# Substitutions in a minibinder against ribosomal protein eL18

The target is large ribosomal subunit protein eL18 from Nitrososphaerota.

Target sequence: MMFANTMVDNTIWTLRSAFKKNKAPIWRALEEELAGPRANRREINVRRLAEITKAGEVVVIPGKILGTGSLGHKLTICAFSISETAAKKVVESGGKVVTFEDLIKKHPDGKGVRIIG

Starting binder sequence: MDEEDEEFIEEFVREFDDPRERRRLRRRLRRMRREAKRQGSSFRRIMRRLIKSGPKGQNAEFLIAFFAIFELLFKKYGEEEAIKKMKEIFGLQ

Predicted complex (target, then binder):
């Protein structure tokens, strides 16, 4: 499989490795959410995200970001899944949509990262 | 339609089991190919560059969003600047 793999398995390994390396509880909490039943995963739209965040925050969503609503400030966002519409709105607001690998690289101890959902 | 480009798209989407995800991803990749043709760029070269530098093991919905953002930047800035910005936006190497 040259181009893509099952997302969930790779992300679980990445979070597990981060916890082993830095013992930050956020990475274990995210791994447990991702490994758990899909019915427990949260969905949050851009409107709700805008209501509960402030400019410049780094947030991780153990779930899916949906595109309804407007975002009026920069966020750095990492999620298990993001709709095309939501991703466009984040980028158009000057924000970033980062991978778990990059999030962990920049915040290995989990400081400055807020779990939403 | 370039047969080699279509073969590339089908090989890429075959990695995903859900038929709905395959259709959505195929549609997204065909949009990127049309834009590459409009700009006189090679779709397969661009895809190889994005795959080499891009996120690994992502689900179809994430990749659909990823390629949608690339198309937006590609239309606005061209291939080189779009790839540079993708690395910044997605935190890639």

All structures here are computed rather than measured, so read every binding effect as a prediction.

## E15I+N59W+F90W

Would you expect E15I+N59W+F90W to loosen the binder's hold?

Prediction: Yes, greatly. In the starting binder, E15 rests against target M1 and A4, loop residue N59 hydrogen-bonds to the target's F80 backbone, and F90 touches target V97. The variant cannot be placed reliably, perhaps because the tryptophans are too bulky. The start remains the parent sequence.

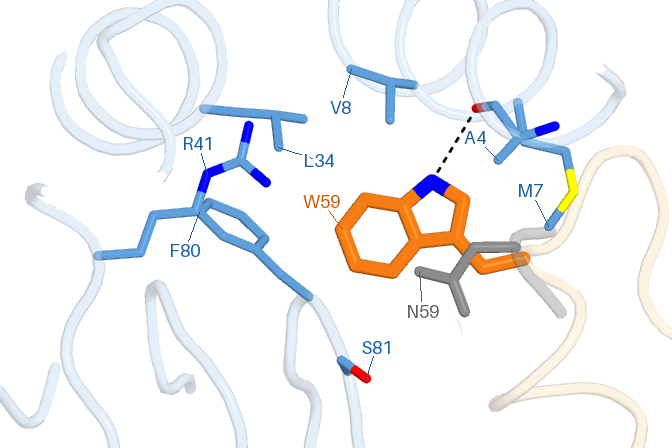
N59W near target M7, F80 and S81, with the old side chain gray, the new one orange and target residues blue. Throughout, dashed lines are the polar contacts of just the one model drawn; the text follows the consensus of the predictions, so the two can differ.

## I69L+F90M

Would swapping the parent sequence for I69L+F90M improve binding?

Prediction: No, it is a setback. The binder's I69, in helix 4, lies against target K88 and V91, while its F90, in helix 5, meets target V97. Both replacements stay hydrophobic, yet no dependable binding arrangement emerges, suggesting that shape matters.

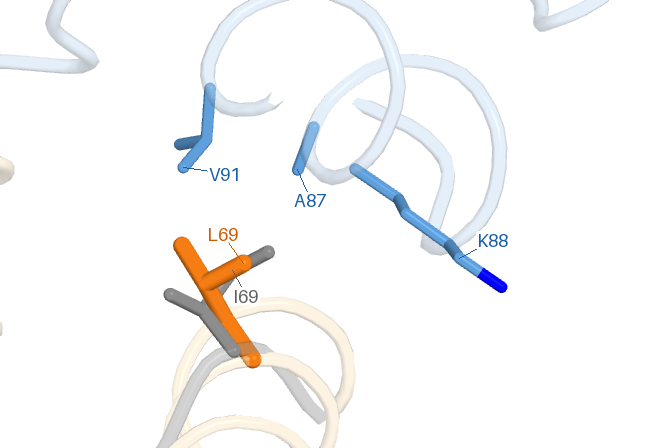
I69L beside target A87, K88 and V91.

## M1S+F74L+F90H

Does M1S+F74L+F90H give better affinity than the parent sequence?

Prediction: Yes, far better, and this design becomes the parent sequence. Binder position 90 trades packing on target V97 for a hydrogen bond to target D102, which phenylalanine's ring cannot form. Binder positions 1 and 74 have no consistent target contact before or after. Histidine is therefore a plausible contributor, though its effect is not isolated.

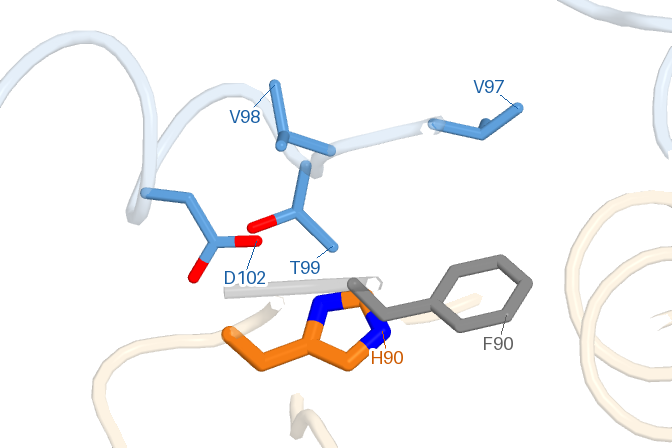
F90H beside target V97, T99 and D102.

## Q58V+L72R

After Q58V+L72R, does binding go down?

Prediction: Yes, sharply. Binder loop residue Q58 previously touches target T99, and L72 in helix 4 touches target E92. Arginine might seem a natural partner for that glutamate, but the variant's placement is too uncertain to show any pairing.

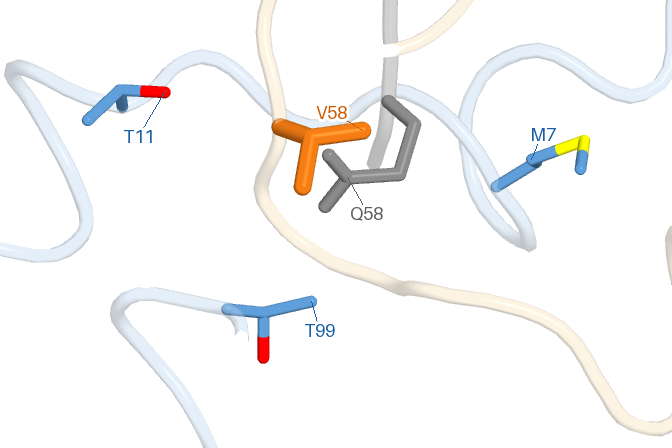
Q58V near target M7, T11 and T99.

## E15Q+Q58D

Would you expect E15Q+Q58D to loosen the hold?

Prediction: Yes, considerably. The binder loses a negative charge in helix 1, where E15 meets target M2, and gains one in the loop beside target T99. No trustworthy complex results, leaving the cause unclear.

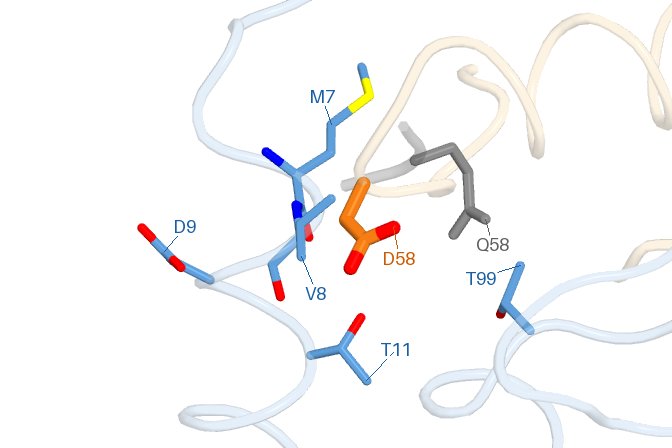
Q58D overlaid on the earlier design's pose, near target D9, T11 and T99.

## E61D+F62R

Would adopting E61D+F62R improve binding?

Prediction: Yes, it is an improvement, and both substitutions carry forward. In binder helix 4, the shorter D61 keeps the salt bridge to target K64 and adds a hydrogen bond to target S81. Where F62 leaned on target T99, R62 forms a salt bridge with target D9 and hydrogen bonds to target T11 and the A79 and F80 backbone. Arginine's reach and hydrogen-bond donors appear to suit this polar site.

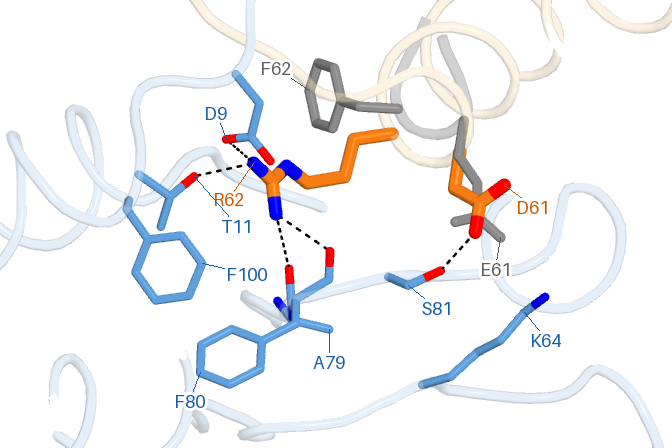
F62R+E61D among target D9, T11, K64, A79, F80 and S81.

## P55M+I89Q

Does P55M+I89Q give better affinity?

Prediction: Yes, and this design becomes the parent sequence. Binder loop position 55 loses contact with target T99, while position 89 in helix 5 stays against target K96. The benefit may be indirect: binder Q58 gains a hydrogen bond to target E101, and binder F66 settles against target V97 and V98.

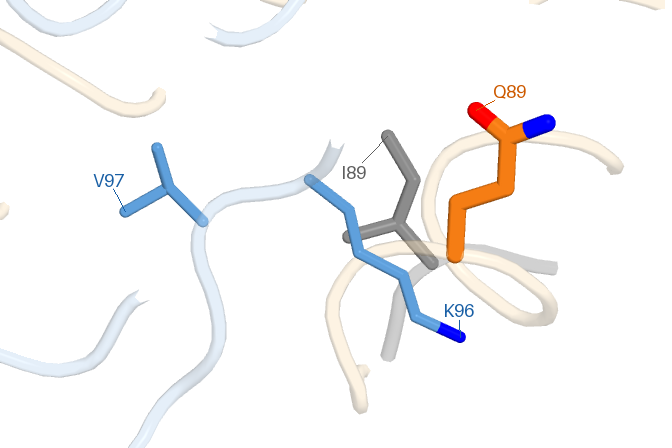
I89Q beside target K96 and V97.

## F12M+Q58K+I64Q

After F12M+Q58K+I64Q, does binding fall?

Prediction: Yes, steeply. In the parent sequence, F12 touches target F3, Q58 hydrogen-bonds to target E101, and I64 meets target E84. Although lysine could complement E101, the variant has no reliable placement, and no single substitution can be blamed.

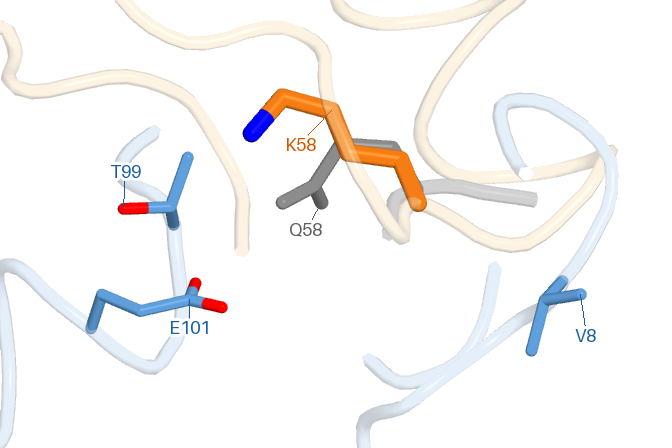
Q58K overlaid on the earlier design's pose, near target V8, T99 and E101.

## E15M+F16M+D61H

Would you expect E15M+F16M+D61H to loosen the hold?

Prediction: Yes, greatly. Binder positions 15 and 16 give up most of their packing around target F3 and M7. H61 rests on target F80 and S81 without aspartate's salt bridge or hydrogen bond, and the binder shifts. Losses at both patches probably contribute.

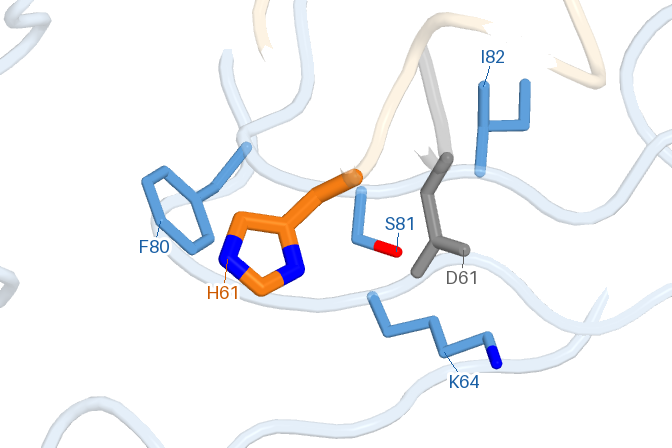
D61H near target K64, F80 and S81.

## F8W+E15L+A65S

Would switching to F8W+E15L+A65S improve binding?

Prediction: No, it is a large setback. Binder positions 8 and 15 both leave target F3, although L15 touches target A4 and M7. In helix 4, S65 hydrogen-bonds to the target's I82–E84 backbone, which alanine only grazes. Those bonds may not repay the lost aromatic packing.

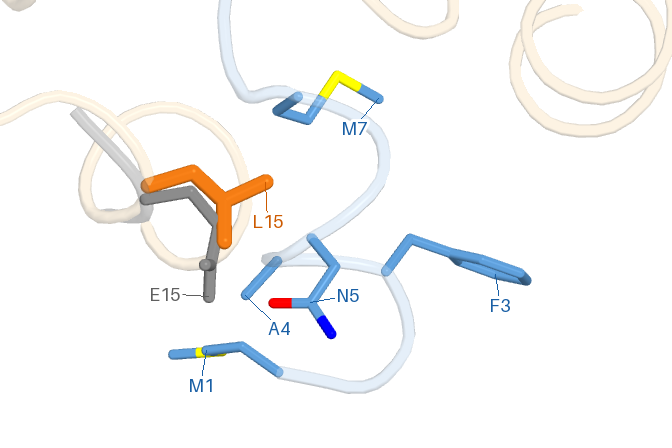
E15L near target F3, A4 and M7.

## F66I+L72V

Does F66I+L72V give better affinity?

Prediction: No, much poorer affinity. In binder helix 4, F66 covers target V97, V98 and T99, and L72 meets target V91. Smaller side chains may fall short of this surface, though the resulting complex is too uncertain to confirm that.

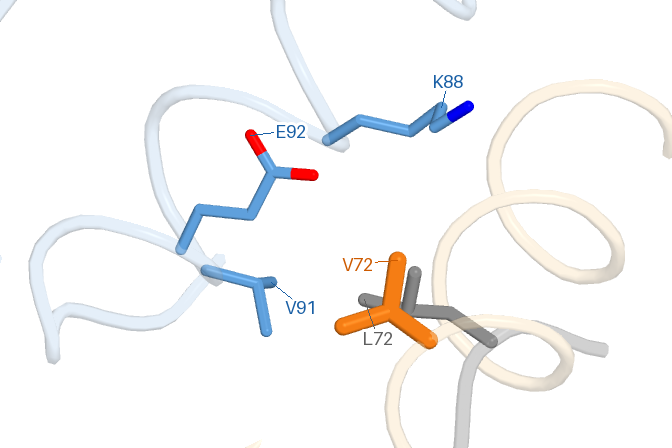
L72V beside target K88, V91 and E92.

## D61F+I69A

After D61F+I69A, does binding go down?

Prediction: Yes, a long way. Binder F61 cannot reproduce aspartate's polar bonds to target K64 and S81, and A69 lacks the bulk that isoleucine sets against target A87, V91 and V97. Either change could explain why no convincing fit emerges.

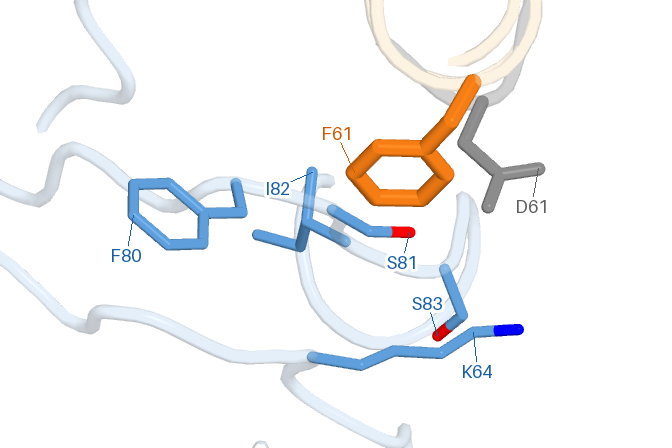
D61F overlaid on the earlier design's pose, near target K64, F80 and S81.

## G57A+R62L+A68S

Would you expect G57A+R62L+A68S to loosen the hold?

Prediction: Yes, it loosens. Binder L62 only brushes the target, and losing arginine's polar network is a likely cost. The binder shifts, with position 57 exchanging its backbone partner, target N10, for M7 and D9. Binder position 68 leaves target K88 and hydrogen-bonds to target E84.

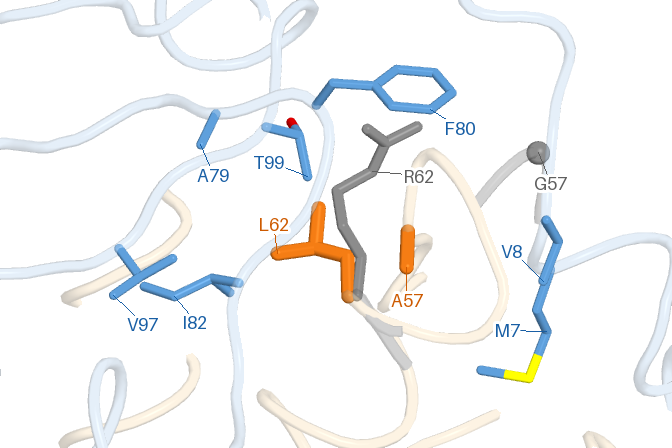
R62L+G57A near target M7, A79, F80, I82 and V97.

## G57R+G91N

Would replacing the parent sequence with G57R+G91N improve binding?

Prediction: No, it is a setback. Binder R57 touches target N10 but loses the backbone hydrogen bond, while loop position 91 remains marginal. Neighboring binder Q58 and N59 lose hydrogen bonds to target E101 and D9, suggesting that glycine at 57 permits a useful loop shape.

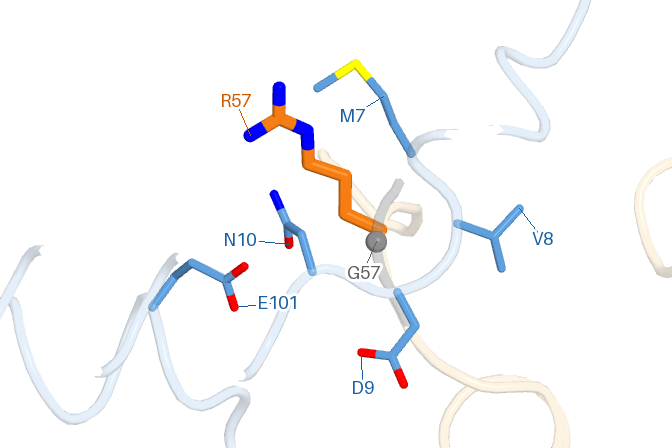
G57R near target D9, N10 and E101.

## F16E+N59V

Does F16E+N59V give better affinity?

Prediction: No, poorer affinity. Binder position 16 still touches target M7, but V59 cannot make asparagine's hydrogen bonds to target D9 and the F80 backbone. Binder D61 also loses its salt bridge to target K64, so the disturbance seems to spread.

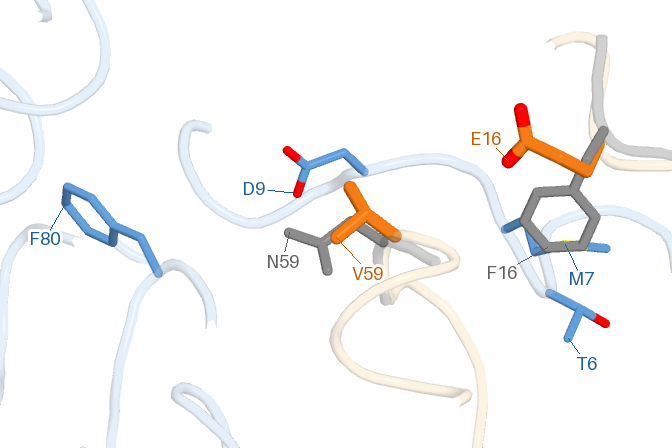
N59V+F16E near target M7, D9 and F80.

## E15L+D61S+I64R

After E15L+D61S+I64R, does binding drop?

Prediction: No, it stays about level, and the parent sequence is retained. Binder L15 keeps target M7 but loses F3. Binder S61 gives up the salt bridge to target K64 while hydrogen-bonding to target S81 and the I82 backbone. Binder R64 adds a salt bridge to its packing on target E84, possibly offsetting those losses.

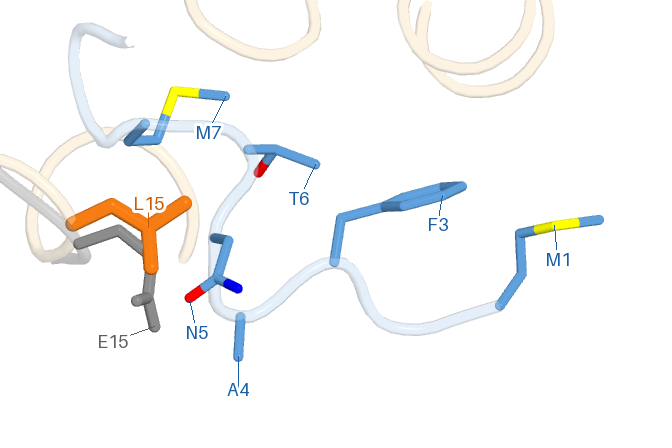
E15L beside target F3, T6 and M7.

## F66W+G91A

Would you expect F66W+G91A to loosen the hold?

Prediction: Yes, greatly. Binder W66 loses phenylalanine's steady contact with target V97–T99, while A91 still only grazes target D102. The larger ring probably fits poorly, though it is not tested alone.

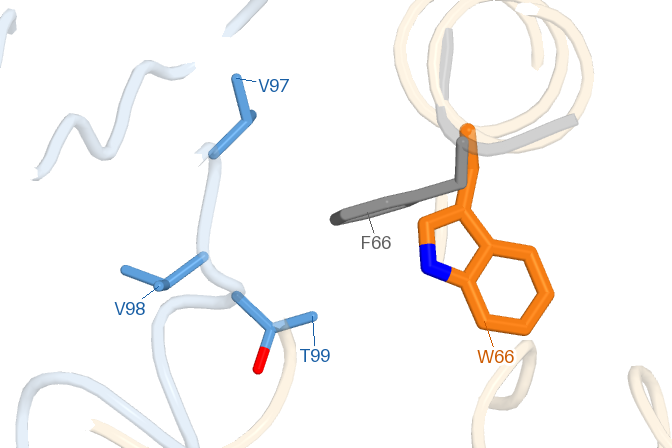
F66W beside target V97, V98 and T99.

## G57K+H90F

Would moving to G57K+H90F improve binding?

Prediction: No, it is a setback. Binder K57 touches target T6 in place of glycine's backbone bond to target N10. Binder F90 meets target V97 and T99 but lacks the hydrogen bond that H90 makes to the V97 backbone in this parent sequence. Either lost bond could matter.

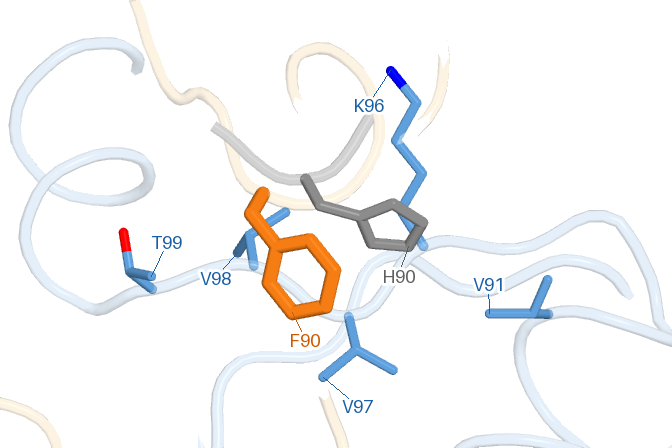
H90F near target K96, V97 and T99.

## M1S+P55M+E61D+F62R+F74L+I89Q+F90H

The best design combines these retained substitutions and is predicted to bind far better than the start, with a confidently modeled interface.

Final binder sequence: SDEEDEEFIEEFVREFDDPRERRRLRRRLRRMRREAKRQGSSFRRIMRRLIKSGMKGQNADRLIAFFAIFELLLKKYGEEEAIKKMKEQHGLQ

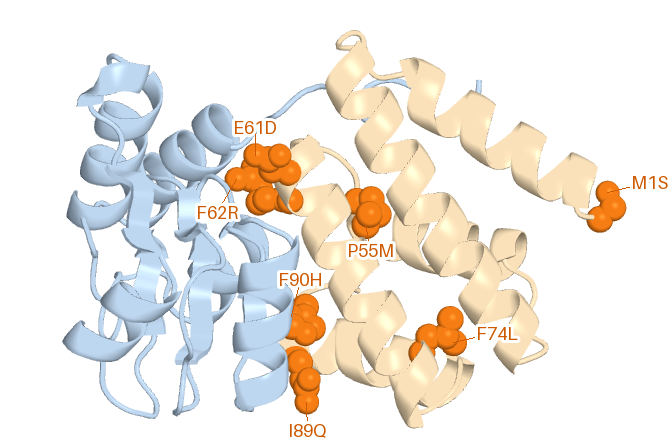
The final complex, with the target pale blue, the binder pale orange and side chains that differ from the start as orange spheres.

## What this target wants from a binder

The predictions favor a polar network flanked by well-fitted packing, although grouped substitutions make each position's role an inference.

In the network, they favor binder glycine at 57 for target N10, glutamine at 58 for target E101, and asparagine at 59 with arginine at 62 for target D9 and the F80 backbone. Binder position 61 suits a small polar side chain near target K64 and S81: aspartate, or serine when accompanied by E15L+I64R.

For packing, they favor binder phenylalanines at 8 and 12 against target F3, phenylalanine at 66 against target V97–T99, and aliphatic I69 and L72 around target V91. Histidine at binder position 90 offers both packing and hydrogen bonding near target V97.

The predictions disfavor designs that replace binder G57, put hydrophobic side chains into the polar network, or reshape the packing residues, even through seemingly conservative substitutions.